# Changing a helical minibinder against a Chloroflexota acetyltransferase

The target is a ribosomal-protein-alanine N-acetyltransferase from Chloroflexota. Its binding site spans a helix, several strands and nearby loops, mixing aromatic and methionine side chains with charged ones.

Target sequence: MALPLISPMVPDDLDAVMRLERQCFREPWSRRMYLSDLTNNELATYLVVRPGEGSVEGALPPILAYGGFWLMVDEAHIATIASHPDWRGCGLGLWLMLALLDRAMARGATVSTLEVRAGNRSARLLYEKLGYQVAGVRYRYYRDGEDGLILTTPPLDGPAMRERMTMVRAAVVEKLMRRFVIASST

Starting 66-residue binder: QRKEEAKKKLMEMVLRRLKIELEDNHDTGKVIFDLLKYFKYFDGEELEEFLEKAEEIIEEVEEKKQ

The two are predicted to dock like this:
């Protein structure tokens, strides 16, 4: 296998995206919601992670991860992010987040924010690696009554964030190479 | 000026999402409650405009469901 590819989400991806959405979220978005953001929302950027070129047909799901943000004034608000359940823990989420933050900075974002379930330890640890810090709480934000934590980065273009993203990128690429390139050669 | 245009664009996109969510979901109270997260981007007059337009969308969707 080759290293997975990141590219813009397009409407043709939505069959695969909707299958993952229903597996990943208790309250999945509709196909129509995604389609609206892809075709009628200038603030939105959605990316997908696909099997790399030269991957054996059928060896990997057609989409390994996906996510997106809205540019809310000068803030990149992560609207959604998901990884294929069978491929979690190998760095795909971090790698996708790095790509989203790169795109956000290119669009003029100075900070990134998101909400996460207070009890989602694995997601919170992922965001902490990227420099997100708790900025607040939204009481009973999720439909089942769980609180949402509001997380925010320091300035995205600051030297601390650039150094952090460089370090995280190097570690993630190494992890992905071991999982998708080296392991598949054996 | 750039922030004013960005706020107007945000208002348009949030209102578009609101309409889709209201049409897709039975729990309109949750959808309306979630609008609160956008209030910080709008000042007094902008917020009044946002709420007025949101109310118009809510009424429009609820009439169609009848």
């Amino acid at each position: 296998m080759a290293l997975p590819l990141i590219s813009p989400m397009v409407p043709d991806d939505l069959d695969a995206v909707m299958r993952l959405e229903r597996q990943c979220f208790r309250e999945p978005w509709s196909r129509r919601m995604y389609l609206s953001d892809l075709t009628n929302n200038e603030l939105a950027t959605y990316l997908v992670v696909r099997p790399g070129e030269g991957s054996v047909e059928g060896a990997l799901p057609p989409i390994l991860a996906y996510g997106g943000f809205w540019l809310m004034v000068d803030e990149a608000h992560i609207a959604t992010i998901a990884s294929h359940p069978d491929w979690r823990g190998c760095g795909l989420g971090l790698w996708l987040m790095l790509a989203l933050l790169d795109r956000a900075m290119a669009r003029g974002a100075t900070v990134s924010t998101l909400e996460v379930r207070a009890g989602n330890r694995s997601a919170r640890l992922l965001y902490e690696k990227l420099g997100y810090q708790v900025a607040g709480v939204r009481y009973r934000y999720y439909r089942d009554g769980e609180d949402g934590l509001i997380l925010t980065t320091p300035p995205l273009d600051g030297p601390a964030m650039r150094e952090r993203m460089t370090m995280v990128r190097a570690a993630v690429v190494e992890k992905l190479m071991r999982r998708f390139v080296i392991a598949s050669s054996t | 000026q750039r922030k004013e245009e960005a706020k107007k664009k945000l208002m348009e996109m949030v209102l578009r999402r609101l309409k889709i969510e209201l049409e897709d979901n039975h729990d309109t109270g949750k959808v309306i409650f979630d609008l609160l997260k956008y209030f910080k981007y709008f000042d007094g007059e902008e917020l009044e405009e946002f709420l007025e337009k949101a109310e118009e969308i809510i009424e429009e969707v609820e009439e169609k469901k009848q």

Every structure and binding outcome here is a computational prediction, with nothing measured. Each step changes the current lead, the best design so far, and is compared with it.

## Step 1: R17M

Binder R17, in helix 1, lies against target W29, M33 and W70 and forms a salt bridge with D37. With methionine there, the design ranks far worse, and no reliable complex is predicted. Methionine keeps a long, flexible chain but has no charge, so losing the partner for D37 is a likely cause.

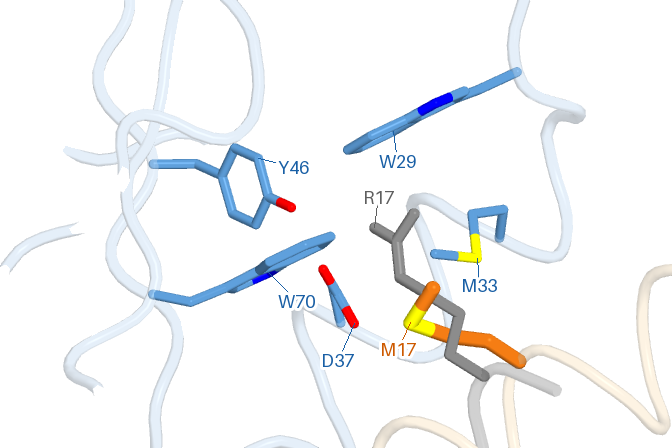
R17M near target W29, M33, D37 and W70, with the old side chain gray, the new one orange and target residues blue. In every panel, a dashed line is a polar contact in that particular model; the description keeps to bonds found in a majority of the models.

## Step 2: V14Y/D27E/K37L

Binder V14 grazes target W70, D27 in the connecting loop pairs with target R143, and K37 in helix 2 hydrogen-bonds to target Y141. Computed binding goes down with the three changes.

Y14 reaches target M72, E27 keeps the salt bridge, and L37 rests on target R138. Leucine cannot replace lysine's hydrogen bond, which may matter, but no change is isolated here.

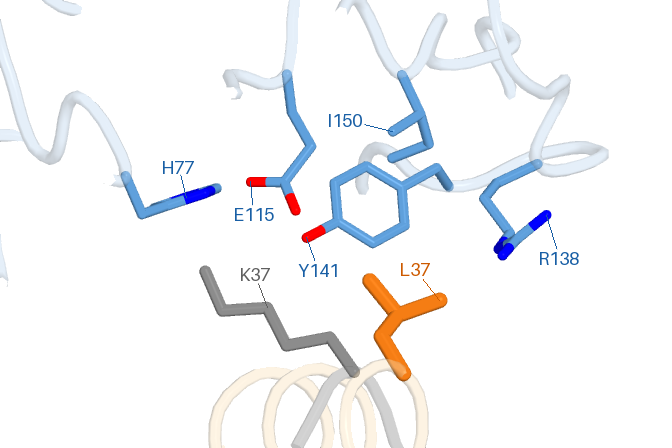
K37L among target H77, E115, R138 and Y141.

## Step 3: R17N

Asparagine replaces the arginine that contacts target W29, M33, W70 and D37. This design ranks worse.

N17 still touches M33 and W70 and hydrogen-bonds to D37, but the W29 contact and salt bridge are gone. Since the loss is milder than with methionine, a polar partner for D37 seems to recover part of what arginine provides.

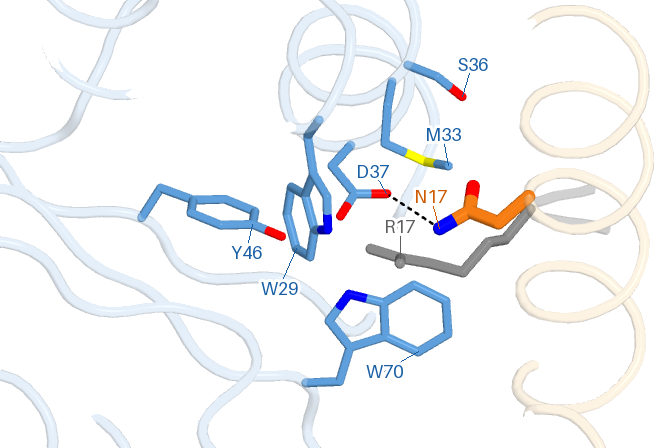
R17N with target W29, M33, D37 and W70.

## Step 4: L36E

Binder L36, in helix 2, has no consistent contact with the target. Glutamate here is expected to enhance affinity, and L36E joins the current lead.

E36 only brushes target R138. Elsewhere, binder F33 settles against target Y141 and binder K37 gains a hydrogen bond to target H77. The benefit may be indirect, perhaps through a small shift of helix 2.

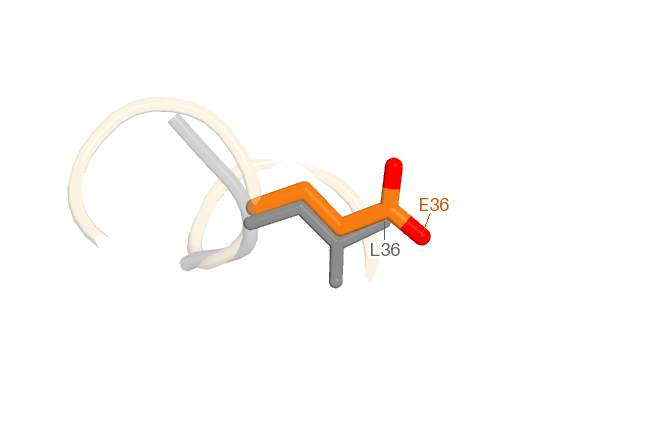
L36E, with no target residue near enough to draw.

## Step 5: D34F

Binder D34, also in helix 2, makes only glancing contact with target Y141. Computed binding goes down sharply with phenylalanine.

The ring finds no stable partner. Binder K30 loses its hold on the target's Y141 backbone and Y142, and binder L10 leaves target W70. The bulky ring may disturb how the helices sit.

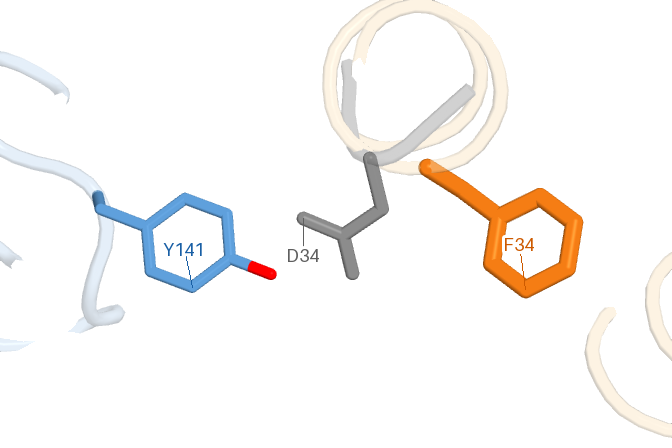
D34F beside target Y141.

## Step 6: K37P

In the current lead, binder K37 hydrogen-bonds to target H77 and Y141 and forms a salt bridge with E115. The proline variant ranks far worse.

P37 touches target R138 but makes none of those polar interactions. Proline also lacks the backbone NH that a helix needs, so distortion probably adds to the cost.

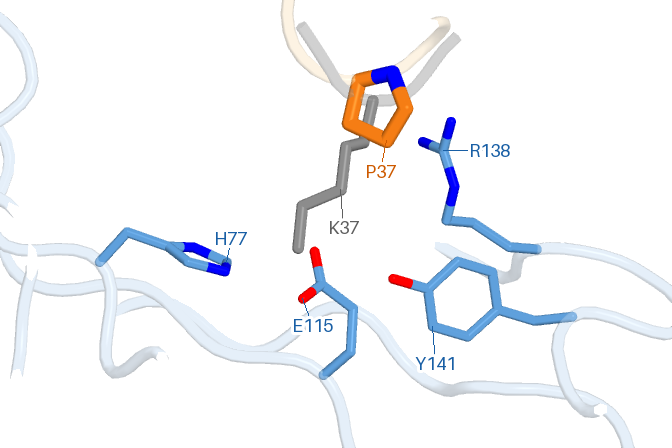
K37P with target H77, E115, R138 and Y141.

## Step 7: K9F/E23Q/Y41N

Binder K9 and E23 form salt bridges with target E42 and R32, respectively. Binder Y41 lies on target M72 and E75, hydrogen-bonding to the latter. Together the changes are expected to reduce affinity greatly, and the binder has no dependable predicted position.

Removing charge pairs and an aromatic ring at once could explain this, though their shares are unknown.

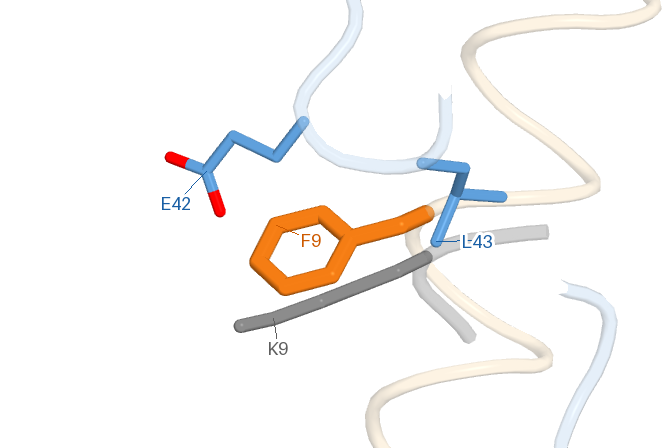
K9F near target E42 and L43.

## Step 8: Y41F

This change removes just the hydroxyl from binder Y41, which rests on target M72 and hydrogen-bonds to E75. Computed binding goes up, so Y41F is carried forward.

F41 still lies against M72 and E75. The ring appears to be the useful part. A hydroxyl must shed water to enter an interface, and its hydrogen bond may not repay that cost here.

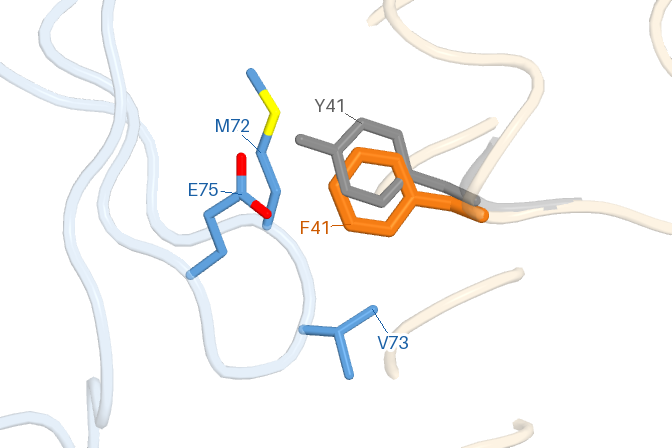
Y41F beside target M72, V73 and E75.

## Step 9: M13Q/R16E/D24E

Binder M13 sits against target N41, L43 and W70. Binder R16 touches target N40 and hydrogen-bonds to its backbone, while binder D24 hydrogen-bonds to target S30 and pairs with R32. The combination ranks better and becomes the current lead.

Q13 keeps methionine's contacts and takes over the bond to the N40 backbone, while E16 only skims target S36. E24 keeps the S30 bond and lies against R32. Glutamine's mix of length and polarity plausibly suits this spot, but the gain belongs to the three changes together.

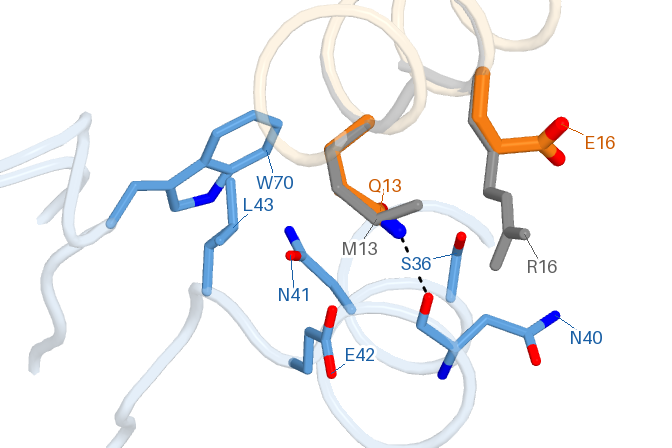
M13Q/R16E near target S36, N40, N41, L43 and W70.

## Step 10: K9L/K40R/F41Q

Binder K9 pairs with target E42, binder K40 pairs with target E75, and binder F41 covers target M72, V73 and E75. Computed binding goes down steeply.

L9 hardly reaches E42 or L43. R40 keeps the salt bridge, and Q41 hydrogen-bonds to E75 but gives up the ring's packing. The losses at positions 9 and 41 are both plausible causes.

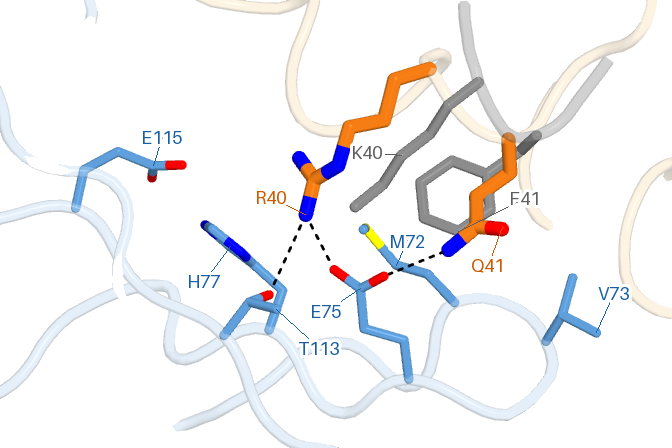
K40R/F41Q near target M72, V73 and E75.

## Step 11: K40R

Here the change at binder K40, the partner of target E75, is made alone. The design ranks about the same, and the current lead keeps lysine.

R40 preserves the salt bridge, though it comes close to the target's positive R138. Either basic residue seems acceptable, which points to K9L, F41Q or both in step 10.

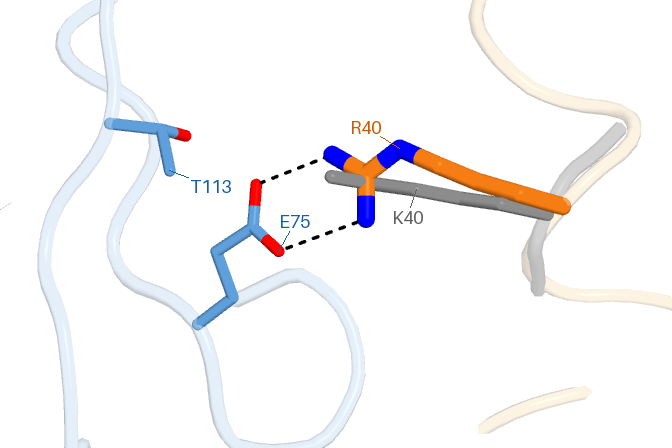
K40R with target E75 and T113.

## Step 12: K37P

Proline again replaces binder K37, the partner of target H77, E115 and Y141, now with the changes from steps 8 and 9 present. A large reduction in affinity is expected.

P37 again rests on target R138, and binder D27 loses its salt bridge to target R143. Binder F33 gains contacts, but these apparently cannot offset the missing lysine and likely helix strain.

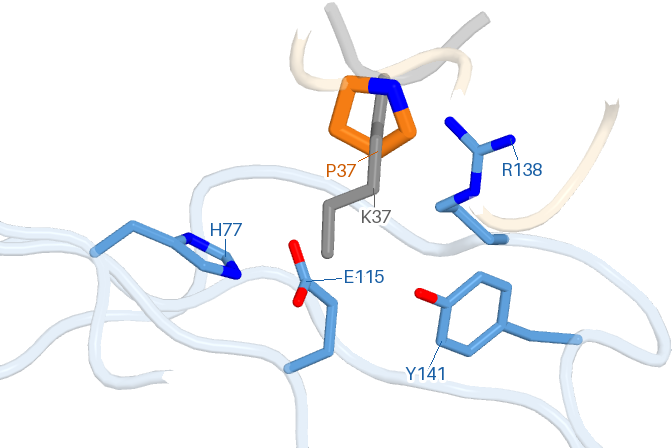
K37P among target H77, E115, R138 and Y141.

## Step 13: F33R

Binder F33 has no persistent target contact in the current lead. With arginine, computed binding is essentially unchanged, and the change is not kept.

R33 finds no lasting partner either. Binder K37 loses its bond to target Y141 and binder I20 leaves target M33, apparently at little cost.

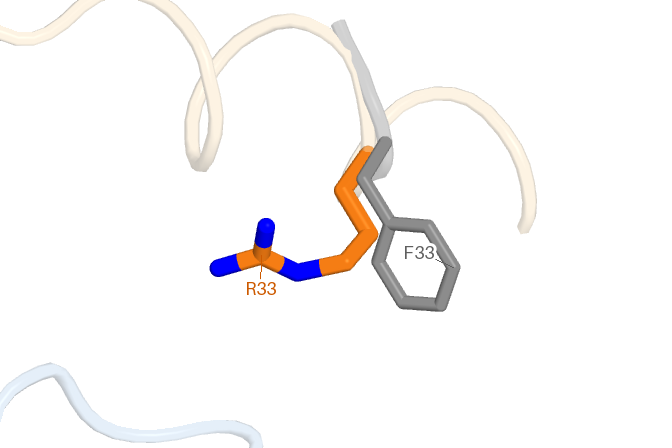
F33R, with no target residue within drawing range.

## Step 14: R17M

In the current lead, binder R17 lies on target W29 and M33 and pairs with D37. The methionine variant ranks far worse, with no trustworthy binding arrangement. As in step 1, a nonpolar chain seems unable to stand in for arginine beside D37.

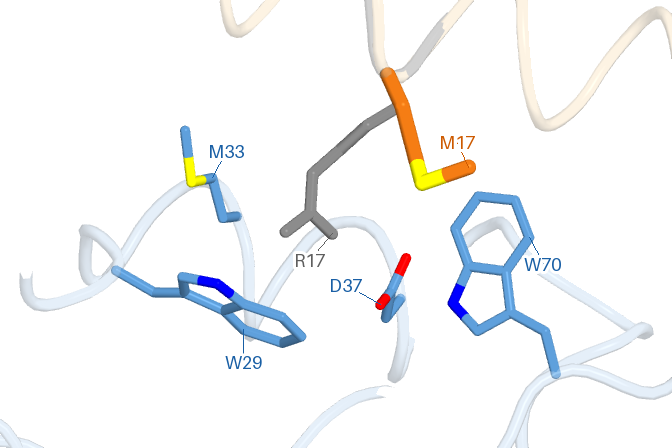
R17M overlaid on the current lead's pose, with target W29, M33, D37 and W70.

## Step 15: I20Q/E23W/K37Q

Binder I20 sits against target R32 and M33, binder E23 pairs with R32, and binder K37 engages target H77, E115 and Y141. Computed binding goes down heavily, and the prediction settles on no convincing complex.

The changes remove a nonpolar side chain and charges from both helices, so the damage may be cumulative.

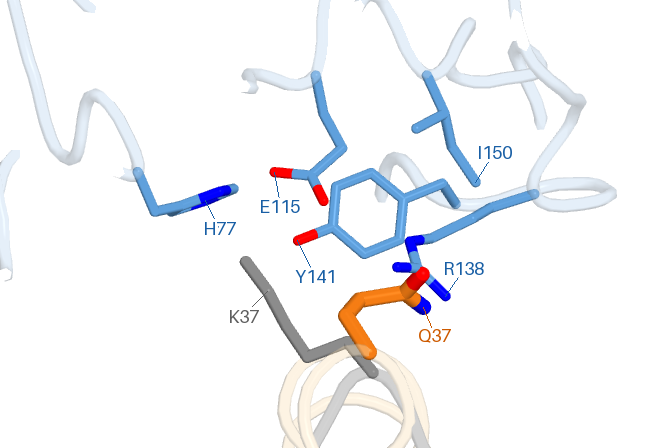
K37Q overlaid on the current lead's pose, with target H77, E115, R138 and Y141.

## Step 16: I20Y/E21Y/D34A

Binder I20 touches target R32 and M33, binder E21 touches M33, and binder D34 now rests on target Y141. These changes are expected to reduce affinity substantially.

Both tyrosines keep the old contacts, and Y20 adds hydrogen bonds to target S30 and the M33 backbone. However, A34 loses Y141, and binder R17, D27 and K30 lose interactions with target W29, R143 and Y141, respectively. The rings may displace the binder, or D34 may be needed; this step cannot separate the two.

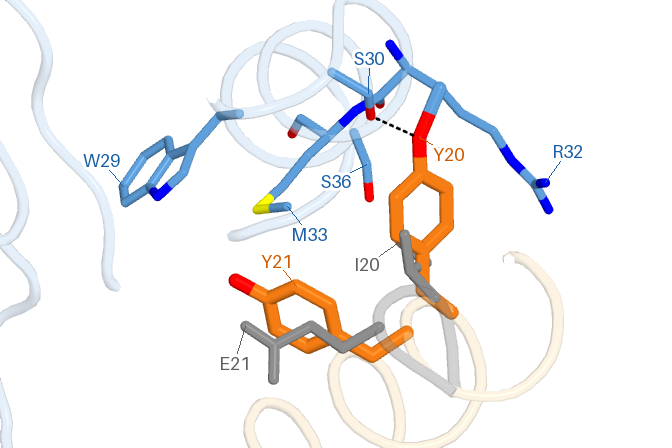
I20Y/E21Y near target W29, S30, R32, M33 and S36.

## The final design

The best design comes from step 9 and carries M13Q/R16E/D24E/L36E/Y41F. It ranks far better than the start, with a confidently predicted interface.

Final sequence: QRKEEAKKKLMEQVLERLKIELEENHDTGKVIFDLEKYFKFFDGEELEEFLEKAEEIIEEVEEKKQ

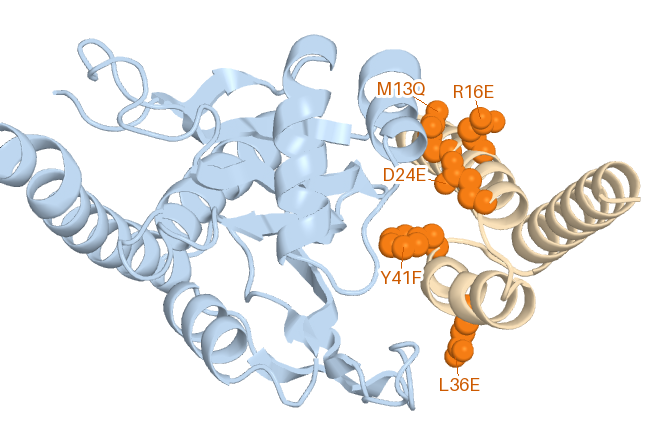
The final complex, with the target pale blue, the binder pale orange and changed side chains as orange spheres.

## What this target wants

The predictions favor arginine at binder position 17, pairing with target D37 while lying across W29 and M33. They also favor lysine at 37, facing target H77, E115 and Y141, and phenylalanine at 41, over target M72 and V73. Position 40 accepts lysine or arginine opposite target E75. Glutamate is preferred to leucine at 36, despite little direct contact.

Q13, E16 and E24 are favored as a set. The best model also keeps binder L10 and I20 on nonpolar target surfaces, and binder K9, E23 and D27 paired with target E42, R32 and R143. None of these is tested alone.

The predictions argue against removing the charge at 17, putting proline at 37 or placing phenylalanine at 34. Combinations that strip away salt bridges also fare poorly, and new contacts help little when established ones are lost.